Designing a Nanobody Against a Mixed-Charge Helical Surface

The target is an IDEAL domain-containing protein from bacteria, and the binder is a nanobody, a single antibody domain that reaches its target mainly through three loops, CDR1, CDR2 and CDR3. The chemical problem is a surface of two faces. Much of the site lies on helices, where small patches of leucine and alanine sit beside lysines, arginines and acidic residues. A binder has to cover the greasy patches while placing its own charges opposite the right partners. All structures and binding effects described here are computed estimates, and only experiments could confirm them.

Target sequence: MKTKKEVLTSYLETAEETLLKINIRMEYVNKRHGEEQKQSFLRDLAELTADKKETENWVEFLKEEISKEK
Starting binder sequence: QVQLVESGGGLVQPGGRLRLSCAASGFTQSIDLFQWYRQSPGTERELVAAILIESGLTDYGDSVKGRFTISRDNAKTTVYLEMNSLKPEDTATYYCSAKASKKEYWGRGTQVTVSS

This is the structural model for those sequences.
Amino acid sequence: MKTKKEVLTSYLETAEETLLKINIRMEYVNKRHGEEQKQSFLRDLAELTADKKETENWVEFLKEEISKEK
Amino acid sequence: QVQLVESGGGLVQPGGRLRLSCAASGFTQSIDLFQWYRQSPGTERELVAAILIESGLTDYGDSVKGRFTISRDNAKTTVYLEMNSLKPEDTATYYCSAKASKKEYWGRGTQVTVSS
Repeated sequence: MKTKKEVLTSYLETAEETLLKINIRMEYVNKRHGEEQKQSFLRDLAELTADKKETENWVEFLKEEISKEK
Repeated sequence: QVQLVESGGGLVQPGGRLRLSCAASGFTQSIDLFQWYRQSPGTERELVAAILIESGLTDYGDSVKGRFTISRDNAKTTVYLEMNSLKPEDTATYYCSAKASKKEYWGRGTQVTVSS
């Protein structure tokens, strides 16, 4: 049976990978910005920004909870 | 309490100029995107301008490019719409919207009327 610390560490690893994927996707959408003027790509970037902020908060929570495990 | 309050609307002659403001208050998360939309009776709401608050990246509807400018204040809680060379077809209710933490918020709108 996995410990709480092991589960939290696995979640942190997944969350950090999610941040990398979000940054990659933001680079793609940002490149498209100059190709076509549509509200959809600024809205896509805003959505990715919100996802990034939420994931960063999750990462911070996970790091704090891991630090409490002995 | 989250609020978006538009101001600066009014009656103006063709060729005239107006500046709209949208003041955001009560947000606990930072705003990612501000947008201006407009709607005339019997039409669908259309995008006028958008700004990503942190980067300053902007975009405009085709009908207003070169005439309207969206900008933000230093605190990034108020956005402006500078409207130049106004035409009768710009007559509409102008709505501010803000996106923060995946939620979209809307103001009540301000009326702009362009008529001789």

Numbering runs sequentially along each chain, so it differs from the usual antibody schemes. In the starting model, binder Leu33 in CDR1 and Leu52 in CDR2 cover the nonpolar part of the site, around target Leu42, Leu45 and Ala46. Charged binder residues work around them: Asp32 pairs with target Lys53, Lys99 with target Glu47, and Lys102 with target Asp51. At the edge, binder Leu57 and Asp59 reach target His33, Gln37 and Lys38. Each candidate below changes one residue of the parent sequence, which is the best design so far.

Candidate 1. The mutation is L33E, in CDR1. In the parent sequence, Leu33 packs against target Arg43 and Ala46. If L33E is applied to the binder, binding is predicted to go down sharply. The model no longer settles on a trustworthy placement for the binder, so there are no new contacts to read. A likely reason is that glutamate cannot offer Ala46 the nonpolar surface that leucine does. The parent sequence stays as it was.

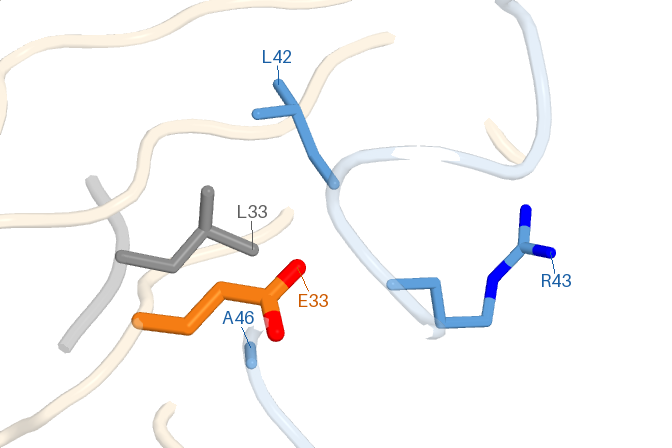
Close-up of L33E with target residues Leu42, Arg43 and Ala46; the old side chain is gray, the new one orange and the target's residues blue. In every panel, a dashed line is a polar contact in that particular model; the text follows the consensus of the predictions, so the two can differ.

Candidate 2. The mutation is D59Y, in CDR2. Asp59 packs against target Gln37, and its side chain hydrogen-bonds to the backbone of target Lys38. The D59Y variant probably binds more strongly, by the model's estimate. Tyr59 now lies against target Gln37, Lys38, Gln39 and Leu42. Elsewhere, binder Leu33 gains contact with target Leu42 and binder Gln35 gains a hydrogen bond to target Gln39, while binder Lys99 comes close to target Arg43, which has the same charge. The larger aromatic ring plausibly helps by covering more of the target. D59Y is carried forward into the parent sequence.

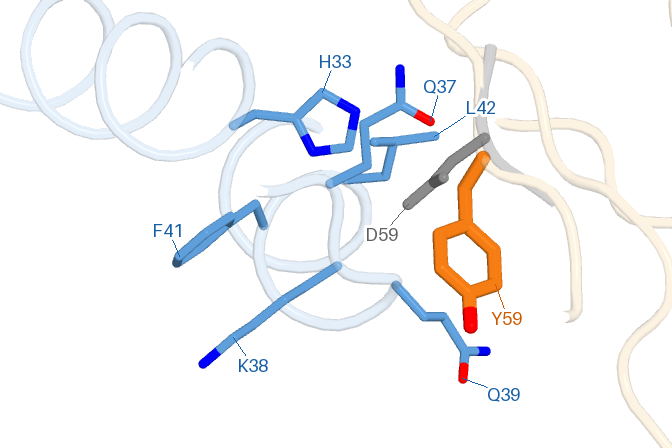
Close-up of D59Y with target residues His33, Gln37, Lys38, Gln39, Phe41 and Leu42.

Candidate 3. The mutation is T58H, next door in CDR2. Thr58 meets the target through its own backbone, which hydrogen-bonds to target His33. Under the T58H variant, interaction with the target is predicted to be favoured. Yet the listed contact is unchanged: the backbone of His58 makes the same hydrogen bond to target His33. The contacts therefore do not explain the gain. T58H joins the parent sequence.

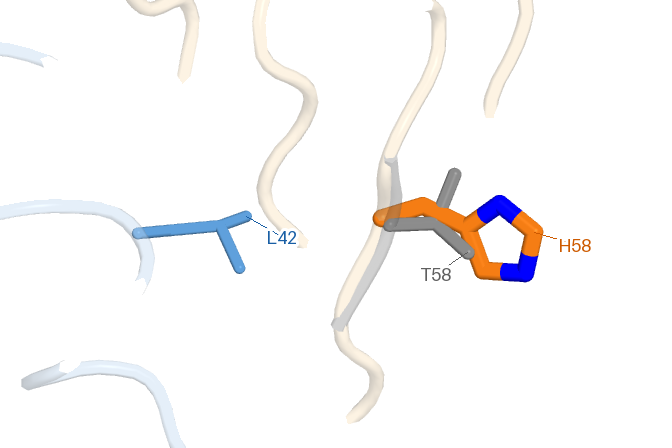
Close-up of T58H with target residue Leu42.

Candidate 4. The mutation is L52F, in CDR2. Leu52 packs against target Leu42, Leu45 and Ala46, at the heart of the nonpolar patch. For binding to the target, L52F is predicted to be harmful. Phe52 keeps all three contacts, and binder Ser30, Asp32 and Ala50 each pick up a contact nearby. However, binder Leu33 loses its packing on target Arg43 and Ala46, and binder Asp32 loses its contact with Ala46. Perhaps the bulkier ring fills its own site at the expense of its neighbours. Leu52 is retained in the parent sequence.

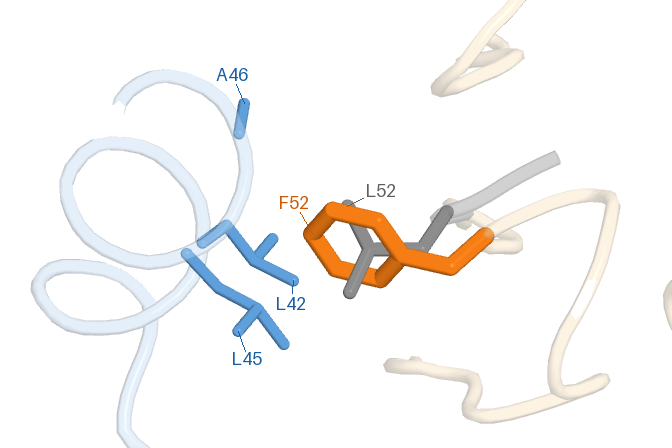
Close-up of L52F with target residues Leu42, Leu45 and Ala46.

Candidate 5. The mutation is Q35F, in CDR1. Gln35 hydrogen-bonds to target Gln39 and Arg43. If Q35F is applied, binding is predicted to go down by a wide margin. No dependable arrangement of the complex emerges from the model. Phenylalanine's side chain cannot form the hydrogen bonds that glutamine can, which probably leaves two polar target residues unsatisfied. The parent sequence keeps Gln35.

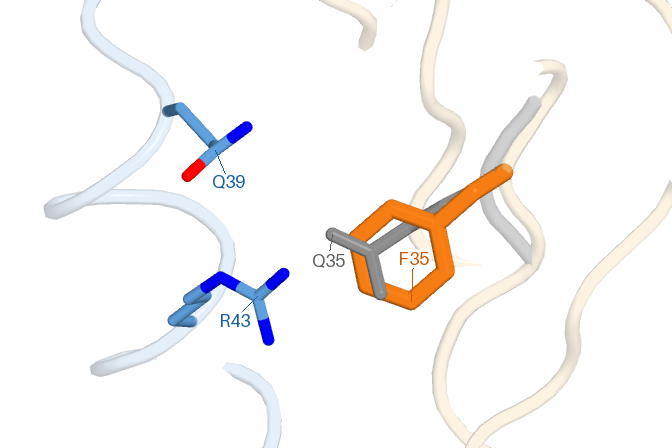
Close-up of Q35F with target residues Gln39 and Arg43.

Candidate 6. The mutation is K102L, in CDR3. Lys102 packs against target Glu47 and Ala50 and forms salt bridges with target Glu47 and Asp51. The K102L variant probably binds much less strongly, according to the prediction. Again the modelled pose is too uncertain to interpret. Leucine carries no charge, so the likely cost is the loss of a positive partner for two acidic target residues. Lys102 remains in the parent sequence.

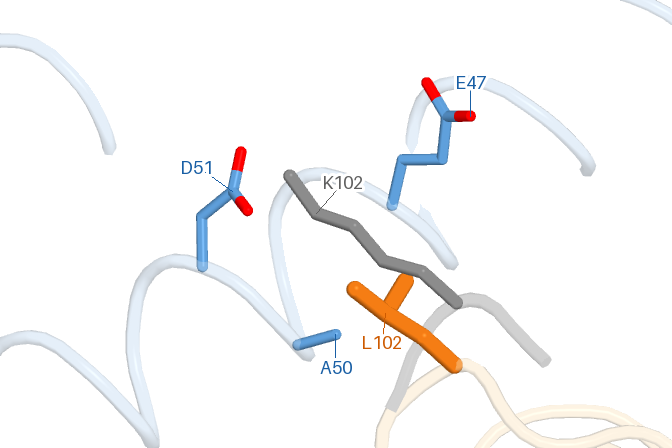
Close-up of K102L with target residues Glu47, Ala50 and Asp51.

Candidate 7. The mutation is A50D, in CDR2. The binder's Ala50 makes only marginal contact with target Leu42. Under the A50D variant, interaction with the target is predicted to be disfavoured. Asp50 does find new contacts, a hydrogen bond to target Gln39 and packing on target Leu42. In exchange, binder Gln35 and Tyr37 both lose their hydrogen bonds to Gln39. The new polar group seems to compete for a partner that is already in use. The mutation is not kept.

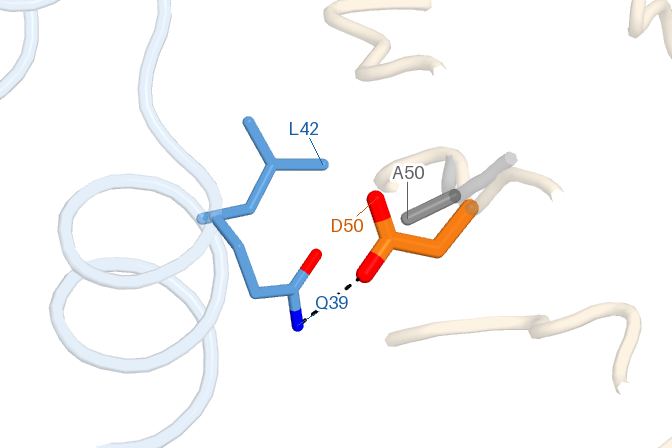
Close-up of A50D with target residues Gln39 and Leu42.

Candidate 8. The mutation is S101I, in CDR3. Ser101 just grazes the target's Ala50. For binding to the target, S101I is predicted to be harmful. Ile101 gains packing on target Lys53 and Glu54, but binder Leu33 loses target Leu42 and Arg43, and binder Asp32 loses target Ala46. The added bulk lands beside charged residues, and this may not repay the nonpolar contacts lost elsewhere. Ser101 stays.

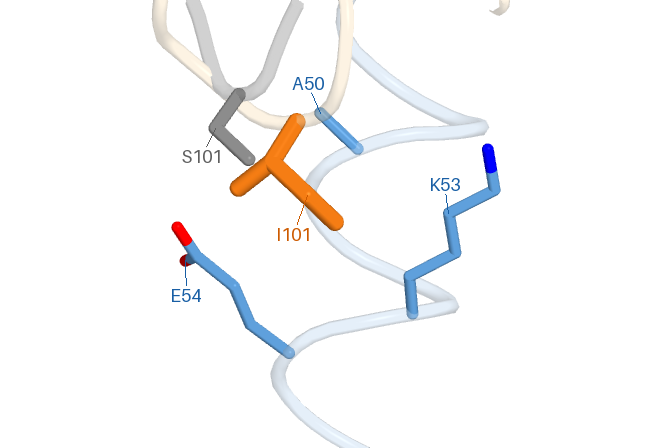
Close-up of S101I with target residues Ala50, Lys53 and Glu54.

Candidate 9. The mutation is K99L, in CDR3. Lys99 plays two roles: it forms a salt bridge with target Glu47, and it sits close to the like charge of target Arg43. If K99L is applied, binding is predicted to go up. Leu99 touches target Arg43 and Ala46 only lightly, and the salt bridge from binder Lys102 to Glu47 disappears as well. Since attractive contacts are lost, relief from the repulsion with Arg43 is a plausible source of the gain. K99L enters the parent sequence.

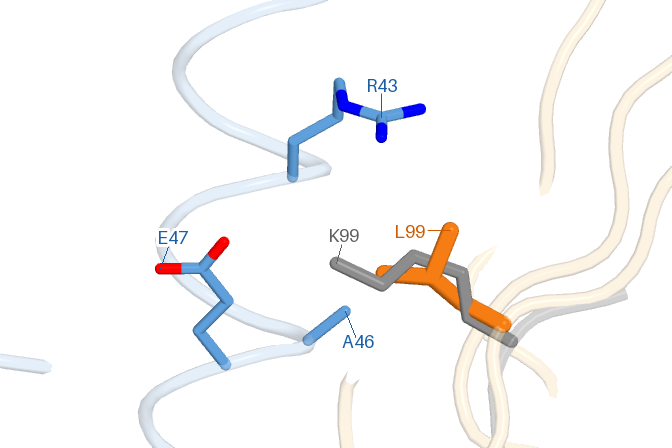
Close-up of K99L with target residues Arg43, Ala46 and Glu47.

Candidate 10. The mutation is L57S, in CDR2. Leu57 packs against target His33 and Leu42. The L57S variant probably binds about as strongly, in the model's estimate. Ser57 is smaller and polar, and it keeps only faint contact with the same two residues. The packing made by Leu57 therefore seems to contribute little. With no gain to bank, the parent sequence keeps Leu57.

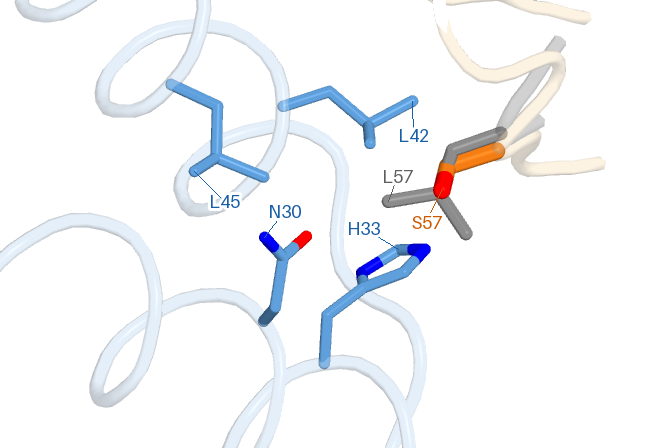
Close-up of L57S with target residues Asn30, His33, Leu42 and Leu45.

Candidate 11. The mutation is E104K, in CDR3. Glu104 forms a salt bridge with target Arg43. Under the E104K variant, interaction with the target is predicted to be strongly disfavoured. Lys104 holds no lasting contact with the target, and binder Leu33 and Gln35 lose their contacts with Arg43. Gln35 also loses its hydrogen bond to target Gln39. The charge reversal probably replaces attraction to Arg43 with repulsion. Glu104 stays.

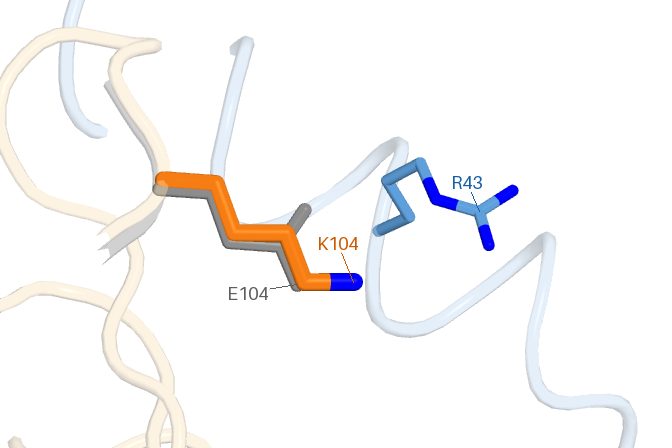
Close-up of E104K with target residue Arg43.

Candidate 12. The mutation is L52P, a second test of this CDR2 position. Leu52 still packs against target Leu42, Leu45 and Ala46. For binding to the target, L52P is predicted to be very harmful. Pro52 retains only the contact with Leu42, while binder Leu57 gains one with target Asn30. The smaller side chain likely leaves part of the nonpolar patch uncovered. Leu52 is kept.

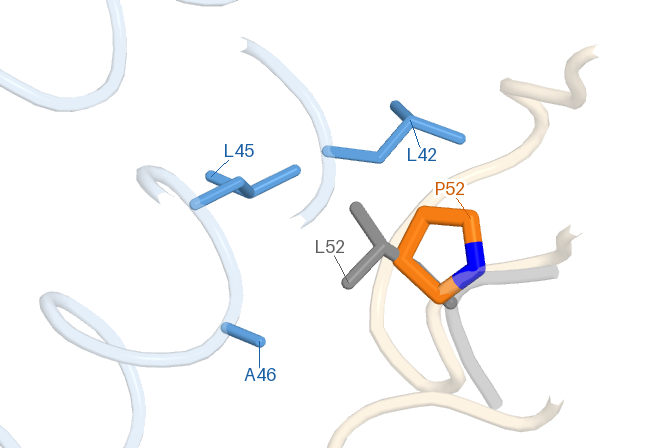
Close-up of L52P with target residues Leu42, Leu45 and Ala46.

Candidate 13. The mutation is L33S, returning to CDR1. Leu33 now packs against target Leu42, Arg43 and Ala46. If L33S is applied, binding is predicted to go down substantially. Ser33 retains just a trace of contact with Ala46, and the hydrogen bonds from binder Gln35 to target Gln39 and Arg43, and from binder Tyr37 to Gln39, are lost. Like glutamate before it, serine lacks leucine's nonpolar bulk, which is the probable cause. The parent sequence is unchanged.

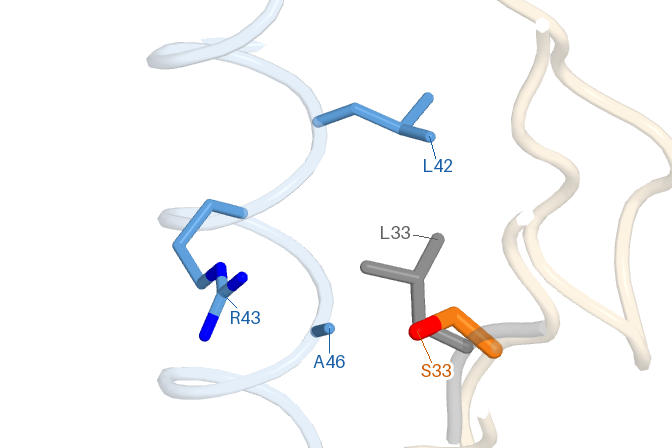
Close-up of L33S with target residues Leu42, Arg43 and Ala46.

Candidate 14. The mutation is S30P, in CDR1. Ser30 hydrogen-bonds to target Lys53. The S30P variant probably binds with about the same strength, as modelled. Pro30 packs against Lys53 instead, so one modest contact appears to stand in for another. The parent sequence retains Ser30.

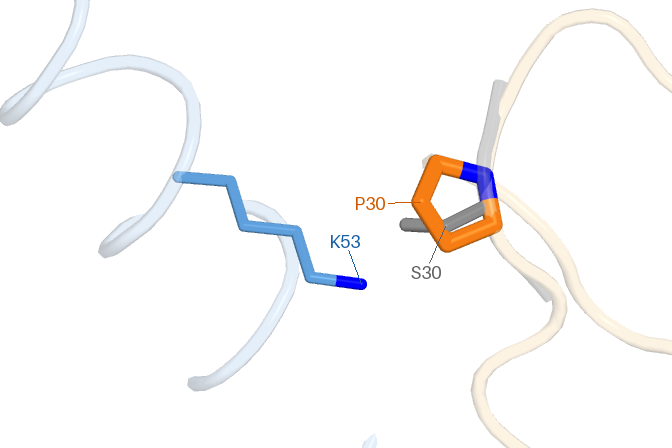
Close-up of S30P with target residue Lys53.

Candidate 15. The mutation is L52F again, now in a parent sequence that differs from that of Candidate 4 only by K99L. Leu52 packs against target Leu42, Leu45 and Ala46. Under the L52F variant, interaction with the target is this time predicted to be favoured. Phe52 packs on Leu45 and Ala46. Binder Leu99 gains packing on target Arg43, and binder Lys102 regains its salt bridge with target Glu47, although binder Leu33 loses Ala46 and binder Leu57 loses Leu42. The swap at position 99 may have made the larger ring easier to accommodate. L52F is carried forward.

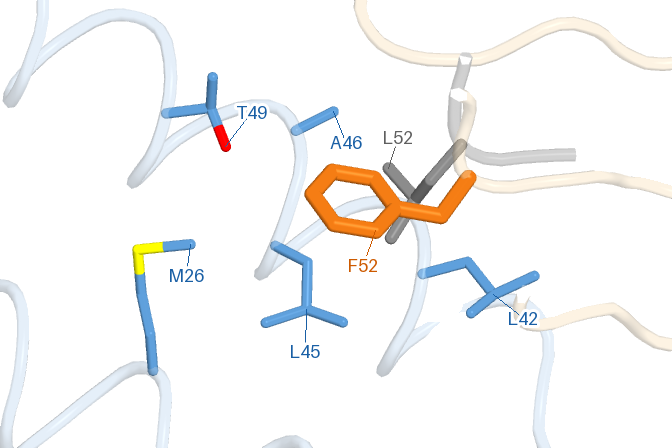
Close-up of L52F with target residues Met26, Leu42, Leu45, Ala46 and Thr49.

Candidate 16. The mutation is A50P, in CDR2. The binder's Ala50 barely meets target Leu42. For binding to the target, A50P is predicted to be severely harmful. The model gives no reliable pose. So slight a contact cannot account for so large a loss; proline's rigidity may disturb the loop, but the contacts do not show it. Ala50 stays.

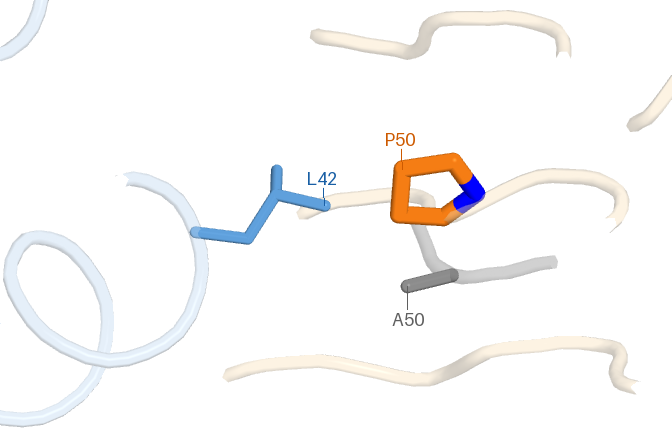
Close-up of A50P with target residue Leu42.

Candidate 17. The mutation is F34M, in CDR1. Phe34 has no lasting contact with the target. If F34M is applied, binding is predicted to stay roughly flat. Met34 does not touch the target either, and although binder Leu99 loses its packing on target Arg43, the estimate hardly moves. One nonpolar side chain replaces another away from the interface. The parent sequence keeps Phe34.

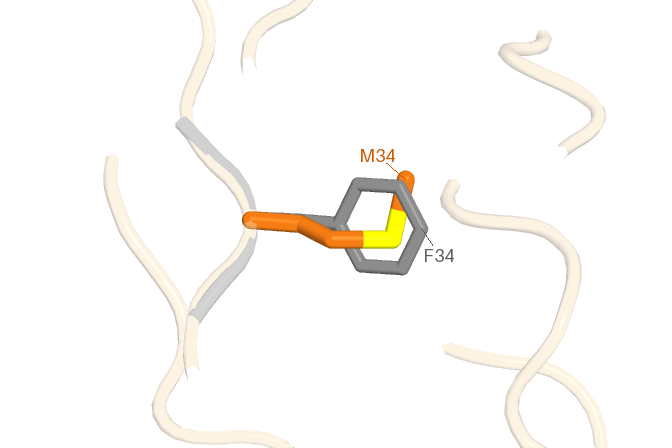
Close-up of F34M, with no target residue close enough to be drawn.

The best design overall is therefore the parent sequence after Candidate 15, carrying L52F/T58H/D59Y/K99L. It is predicted to bind far more strongly than the starting design.

Final binder sequence: QVQLVESGGGLVQPGGRLRLSCAASGFTQSIDLFQWYRQSPGTERELVAAIFIESGLHYYGDSVKGRFTISRDNAKTTVYLEMNSLKPEDTATYYCSALASKKEYWGRGTQVTVSS

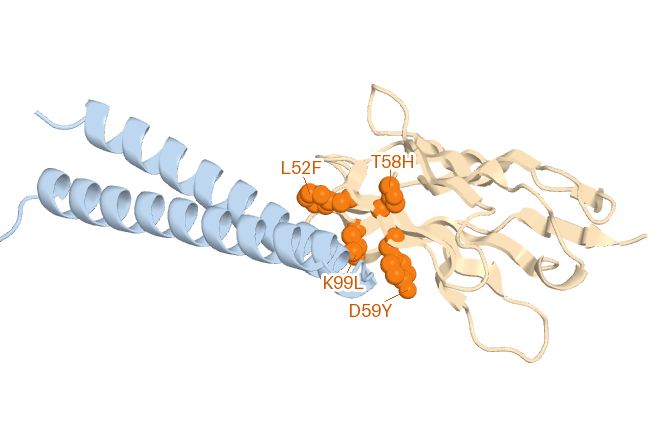
The whole final complex, target pale blue and binder pale orange, with the side chains that differ from the start as orange spheres.

What does this target want from a binder? The predictions favor a nonpolar centre framed by well-matched polar and charged groups. At position 33 they favor leucine, since both glutamate and serine bring large predicted losses. Position 52 wants nonpolar bulk: proline fails badly, and phenylalanine is favored over leucine only once Leu99 is present. Position 59 favors a broad aromatic residue, tyrosine, over aspartate.

Around that centre, the predictions favor glutamine at 35 to serve target Gln39 and Arg43, lysine at 102 to face target Glu47 and Asp51, and glutamate at 104 to pair with Arg43. Leucine does better than lysine at 99, which suggests keeping positive charge away from Arg43. Histidine is favored at 58, for reasons the contacts leave open.

Positions 50 and 101 are best left small, as every larger residue tried there is predicted to hurt. Positions 30, 34 and 57 each tolerate the one substitution tested. The general caution is to avoid burying a charge without a partner, replacing a working polar contact with a greasy one, or judging a new contact without checking what its neighbours lose.